Changing a minibinder against a DUF4168 domain-containing protein

The starting design is a 63-residue helical minibinder that sits against helices of a DUF4168 domain-containing protein from Cyclobacteriaceae. Every structure and outcome here comes from prediction, and nothing is measured.

Target sequence: MKKVLLFGAFFALFGMSAYAQEEEAAEPVTDEELTQYATMEAMTLLYKDDKTEELRNMVLENEVIDGGARYNEIKAAWGDDAKMAEAEVTEEEKAAYQAILDFQNSLQQSMVDYKTELITESDVISVPVYNKVLAATKEDPALKEKLDSMITEIKAEKDAERAAEKEDGEAEAAEDGK

Starting binder sequence: SESYGEKPINIMSPEQKEELREKLNKIFKKEGKPPLKTDKDMKKAAKKYPDTVIPVLANILLQ

In binder helix 1, Lys7 forms salt bridges with target Glu117 and Glu121, while Pro8 and Ile11 pack around target Thr116. Binder Gln16, in helix 2, meets target Tyr130 and Leu134, and helix 4 lies along the target from Gln108 to Lys115. All changes are in the binder. Each mutant is made from the baseline, the best design so far, and replaces it only by scoring above it.

What does p.Ala58Gln do in helix 4, where the alanine packs against target Gln108?

Result: The mutant scores below the baseline. The glutamine reaches target Val112 as well as Gln108, but binder Ile54 loses target Gln108 and Gln109, and binder Leu62 loses target Lys115. The longer side chain may push the helix out of position.

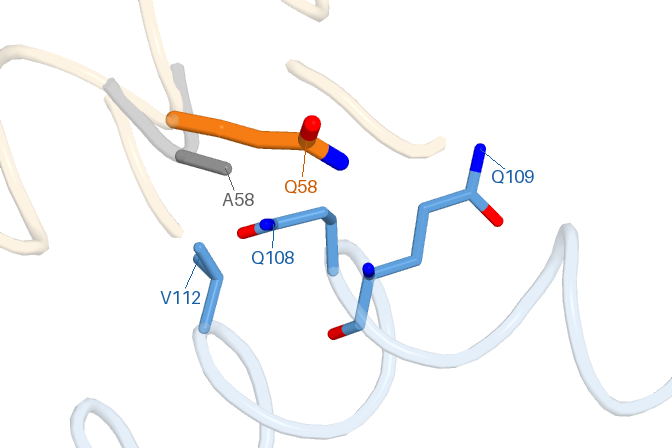
p.Ala58Gln beside target Gln108, Gln109 and Val112, with the old side chain gray, the new one orange and target residues blue. Dashes in these pictures mark polar contacts in a single prediction; the description keeps to bonds found in a majority of the models.

How does p.Leu61Asn fare, given that the leucine's backbone hydrogen-bonds to target Lys115?

Result: It is far inferior by the score, with no reliable placement on the target. Asparagine has the same backbone atoms, so the leucine's nonpolar side chain probably helps hold helix 4 in place.

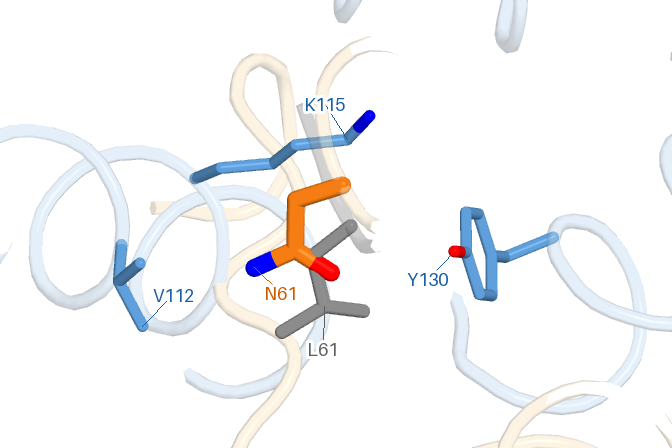
p.Leu61Asn overlaid on the baseline pose, near target Val112, Lys115 and Tyr130.

What about p.Pro55Gly + p.Leu61Tyr, replacing helix 4 residues that contact target Gln108 and Lys115, respectively?

Result: The pair scores far below the baseline, and its position is uncertain. Glycine may loosen the helix or tyrosine may crowd the interface, but the two effects cannot be separated.

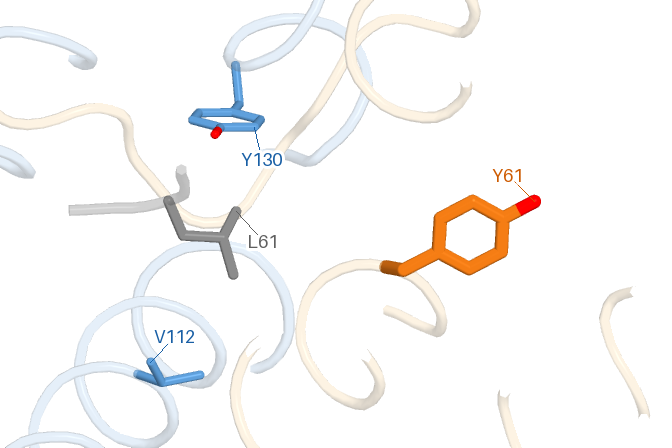
p.Leu61Tyr overlaid on the baseline pose, near target Val112 and Tyr130.

Binder Gln16 hydrogen-bonds to target Tyr130 and rests on Leu134. What follows from p.Gln16Arg?

Result: The score falls far below the baseline's, and no dependable pose emerges. Arginine can donate hydrogen bonds, but its length and charge may fit this partly nonpolar site poorly.

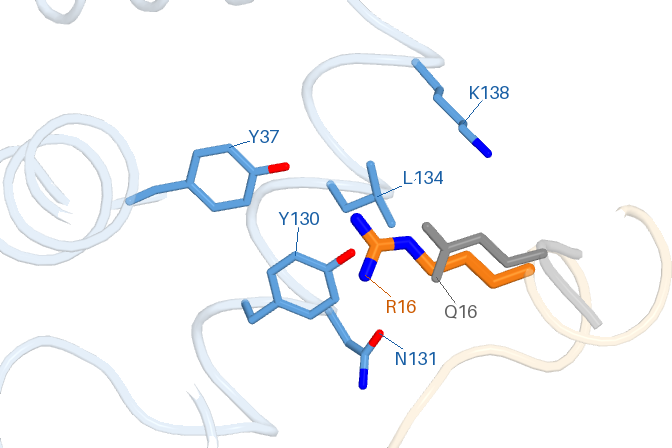
p.Gln16Arg overlaid on the baseline pose, near target Tyr130, Asn131, Leu134 and Lys138.

And p.Gln16Gly, which removes the side chain touching target Tyr130 and Leu134?

Result: This mutant is also far inferior by the score and cannot be placed with confidence. With both a longer and an absent side chain faring poorly, glutamine's particular fit seems to matter in this baseline. Glycine may also weaken helix 2.

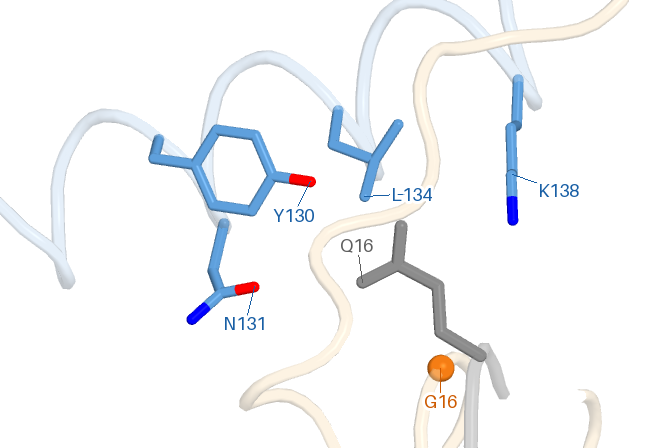
p.Gln16Gly overlaid on the baseline pose, near target Tyr130, Asn131 and Leu134.

What happens with p.Glu15Val in helix 2, where the glutamate only grazes target Lys138?

Result: It scores below the baseline, without a trustworthy pose. Valine gives up a possible attraction to the lysine and may be too short to find other contacts.

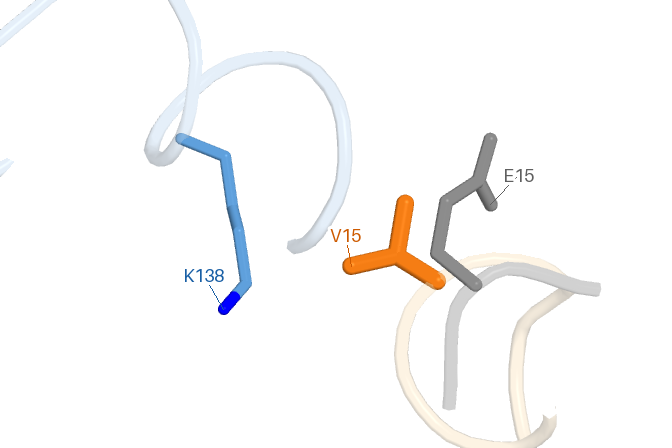
p.Glu15Val near target Lys138.

How does p.Pro8Asn + p.Gln16Ile compare, when the proline packs on target Val112 and Thr116 and the glutamine meets Tyr130 and Leu134?

Result: By the score it is far inferior, and the pose is unresolved. Asparagine makes a nonpolar contact polar, and isoleucine cannot supply the side-chain hydrogen bond. Either could be responsible.

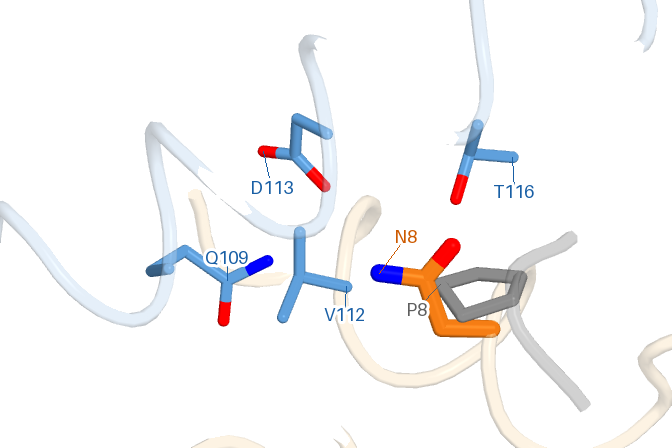
p.Pro8Asn overlaid on the baseline pose, near target Gln109, Val112, Asp113 and Thr116.

What does p.Glu15Trp make of the glutamate's faint contact with target Lys138?

Result: The mutant scores above the baseline and takes its place. Tryptophan packs against target Ala135. Its broad double ring probably covers nonpolar surface beside that small residue which glutamate and valine cannot.

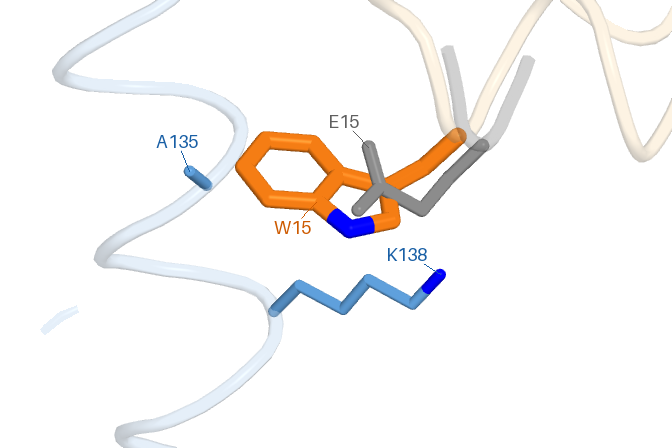
p.Glu15Trp beside target Ala135 and Lys138.

Binder Gly5, in helix 1, has no lasting contact with the target. What is the effect of p.Gly5Pro?

Result: It is inferior by the score. The proline finds no steady contact either, and binder Tyr4 loses the packing on target Gln109 that it has in the baseline. A stiffer backbone may redirect this neighbor.

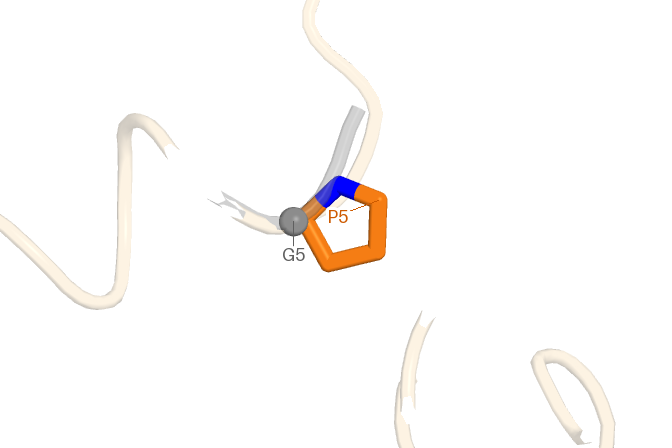
p.Gly5Pro with the old binder overlaid on the new pose and no target residue close enough to draw.

How does p.Ile11Leu fare, where isoleucine packs on target Thr116 and Ile119 and its backbone hydrogen-bonds to Asn131?

Result: The mutant scores below the baseline. Leucine keeps both packing partners and adds target Val127 and Tyr130, but the hydrogen bond disappears. Its different branching may shift the backbone, at a cost the extra packing does not repay.

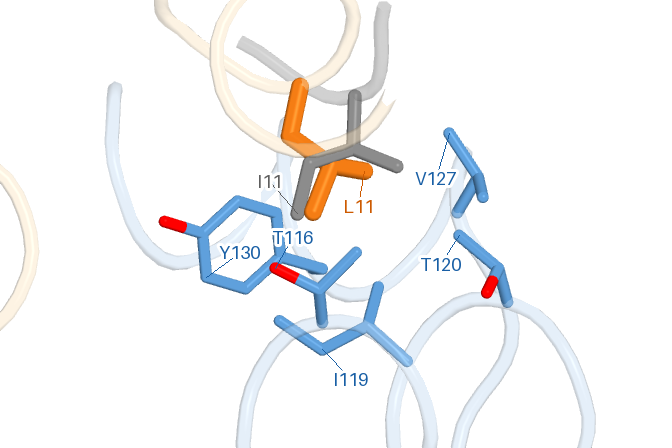
p.Ile11Leu among target Thr116, Ile119, Val127 and Tyr130.

What comes of p.Leu57Gln, at a helix 4 leucine that just brushes target Val112?

Result: It scores far below the baseline and has no convincing pose. So faint a contact does not explain this; the leucine may instead support the binder's own fold.

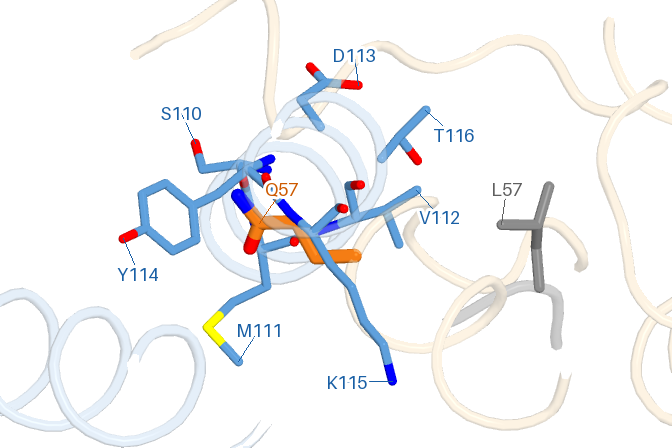
p.Leu57Gln overlaid on the baseline pose, near target Met111, Val112 and Lys115.

Binder Pro55 lightly touches target Gln108 in the current baseline. What does p.Pro55Gln do?

Result: The score is about level, so the baseline stays. Glutamine makes the same light contact, and binder Ile54 gains packing on target Val112. Proline's ring appears dispensable here.

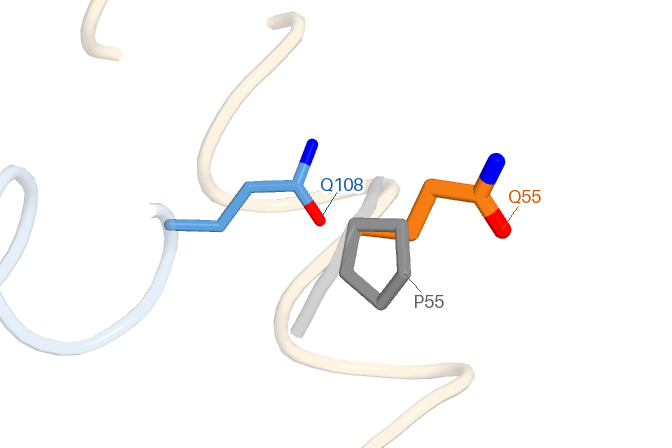
p.Pro55Gln beside target Gln108.

What about p.Leu62Met, where the leucine nestles against target Met111, Val112 and Lys115?

Result: By the score, the mutant is inferior. Methionine keeps target Met111 and Lys115 but trades Val112 for Thr44, and binder Tyr4 loses target Gln109. Branched leucine probably fills this patch better than a longer, flexible chain.

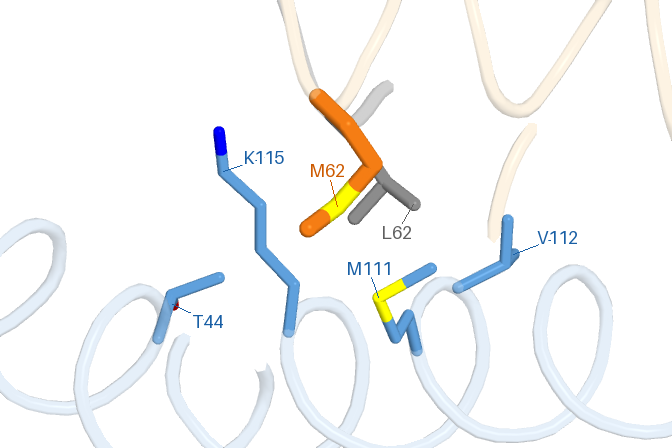
p.Leu62Met among target Thr44, Met111, Val112 and Lys115.

How does p.Pro8Thr + p.Ser13Tyr turn out, with the proline resting on target Val112 and the loop serine skimming Asn131 and Leu134?

Result: The pair lands far below the baseline in score, with its placement in doubt. Tyrosine could crowd the loop and threonine could alter helix 1, but neither is tested alone.

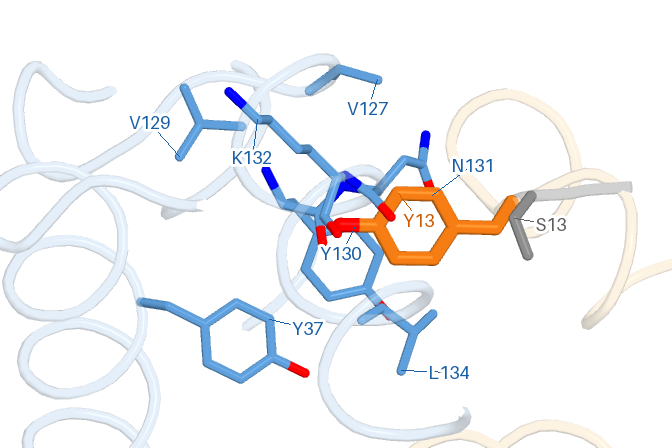
p.Ser13Tyr overlaid on the baseline pose, near target Tyr130, Asn131 and Leu134.

What does p.Ala58Ile do to the alanine's contact with target Gln108?

Result: It is far inferior by the score, and no firm pose is found. Polar glutamine and nonpolar isoleucine both do worse than alanine, which suggests that space is the constraint.

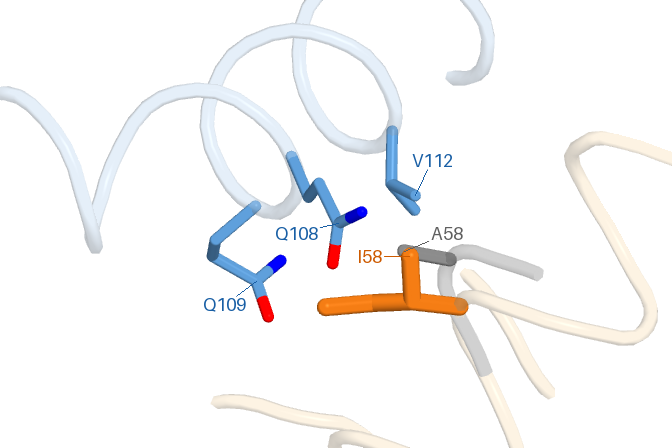
p.Ala58Ile near target Gln108, Gln109 and Val112.

Binder Trp15 lies against target Ala135. How does p.Trp15Tyr compare?

Result: The mutant scores far below the baseline. Tyrosine loses target Ala135 and only grazes Lys138, while binder Ile54 loses target Gln108. Being aromatic is apparently not enough, and the breadth of tryptophan's ring system seems to count.

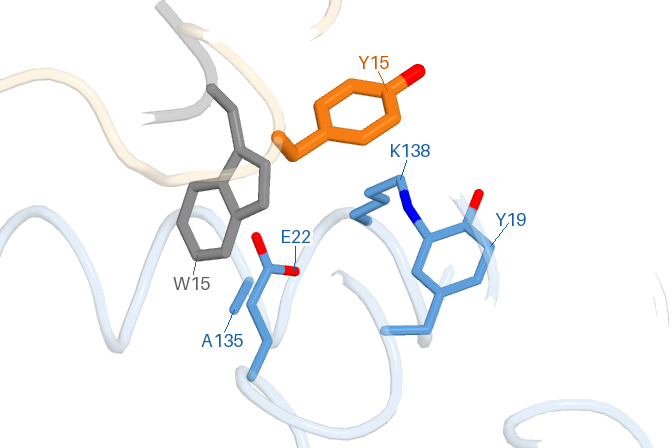
p.Trp15Tyr near target Ala135 and Lys138.

What happens with p.Ser13Pro, at the loop serine that lightly touches target Asn131 and Leu134?

Result: It is superior by the score and becomes the baseline, keeping Trp15. Proline packs on target Leu134, although binder Gln16 loses Leu134 and its hydrogen bond to target Tyr130, and binder Ile11 loses target Thr116. The rigid, nonpolar ring may steady the loop and take over part of the glutamine's role.

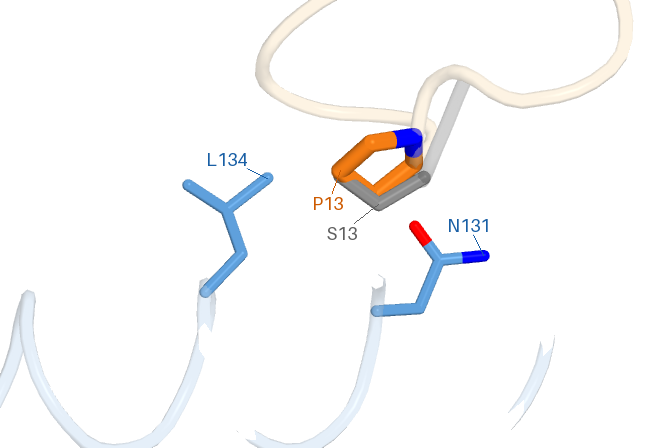
p.Ser13Pro beside target Asn131 and Leu134.

How does p.Gly5Pro + p.Pro8Ala fare, when the glycine has no stable contact and the proline packs on target Val112 and Thr116?

Result: The pair scores above the baseline, and both changes are kept. Binder Pro5 brushes target Gln109, Val112 and Asp113, and binder Ala8 retains target Thr116. Binder Tyr4 gains packing on target Thr116 and Glu117 and a hydrogen bond to Glu121. Moving the proline may reshape helix 1 to bring the tyrosine in. Since p.Gly5Pro alone is inferior on an earlier baseline and p.Pro8Ala is never tested alone, the credit belongs to the pair.

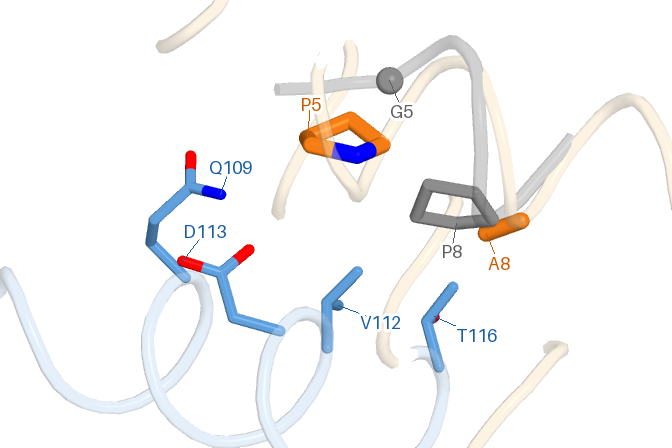
p.Gly5Pro + p.Pro8Ala near target Gln109, Val112, Asp113 and Thr116.

The best design overall carries p.Gly5Pro + p.Pro8Ala + p.Ser13Pro + p.Glu15Trp. It scores far above the start, and its interface is predicted with confidence.

Final binder sequence: SESYPEKAINIMPPWQKEELREKLNKIFKKEGKPPLKTDKDMKKAAKKYPDTVIPVLANILLQ

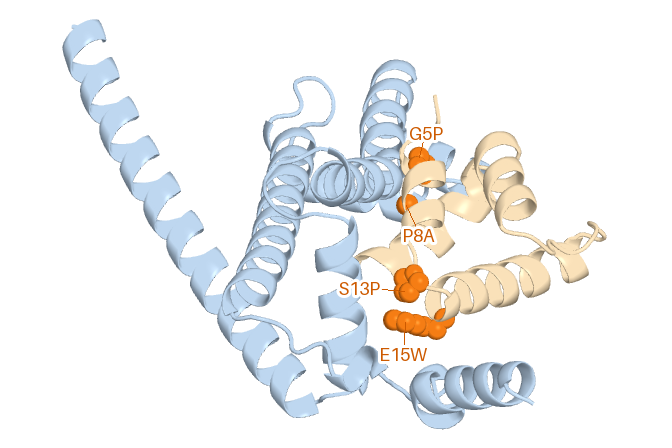
The whole final complex, with the target pale blue, the binder pale orange and the changed side chains as orange spheres.

What does this target want from a binder?

Around target Leu134, Ala135 and Lys138, the predictions favor nonpolar rings: proline at binder position 13 and tryptophan at 15, where valine and tyrosine fare poorly. Binder Ile11 packs on target Ile119 and Val127 while keeping its backbone bond to Asn131. Target Glu121 takes a hydrogen bond from binder Tyr4 and a salt bridge from binder Lys7, with binder Pro5 and Ala8 favored together nearby.

In helix 4, the predictions favor a small residue at 58 facing target Gln108, binder Ile54 packed beside it, and leucines at 57, 61 and 62, the last two against target Met111, Val112 and Lys115. Binder position 55 tolerates glutamine. They argue against bulk at binder position 58, polar side chains at 57 or 61, methionine at 62, leucine at 11, and arginine or glycine at 16, though those last two are tested only before Trp15 and Pro13 are present.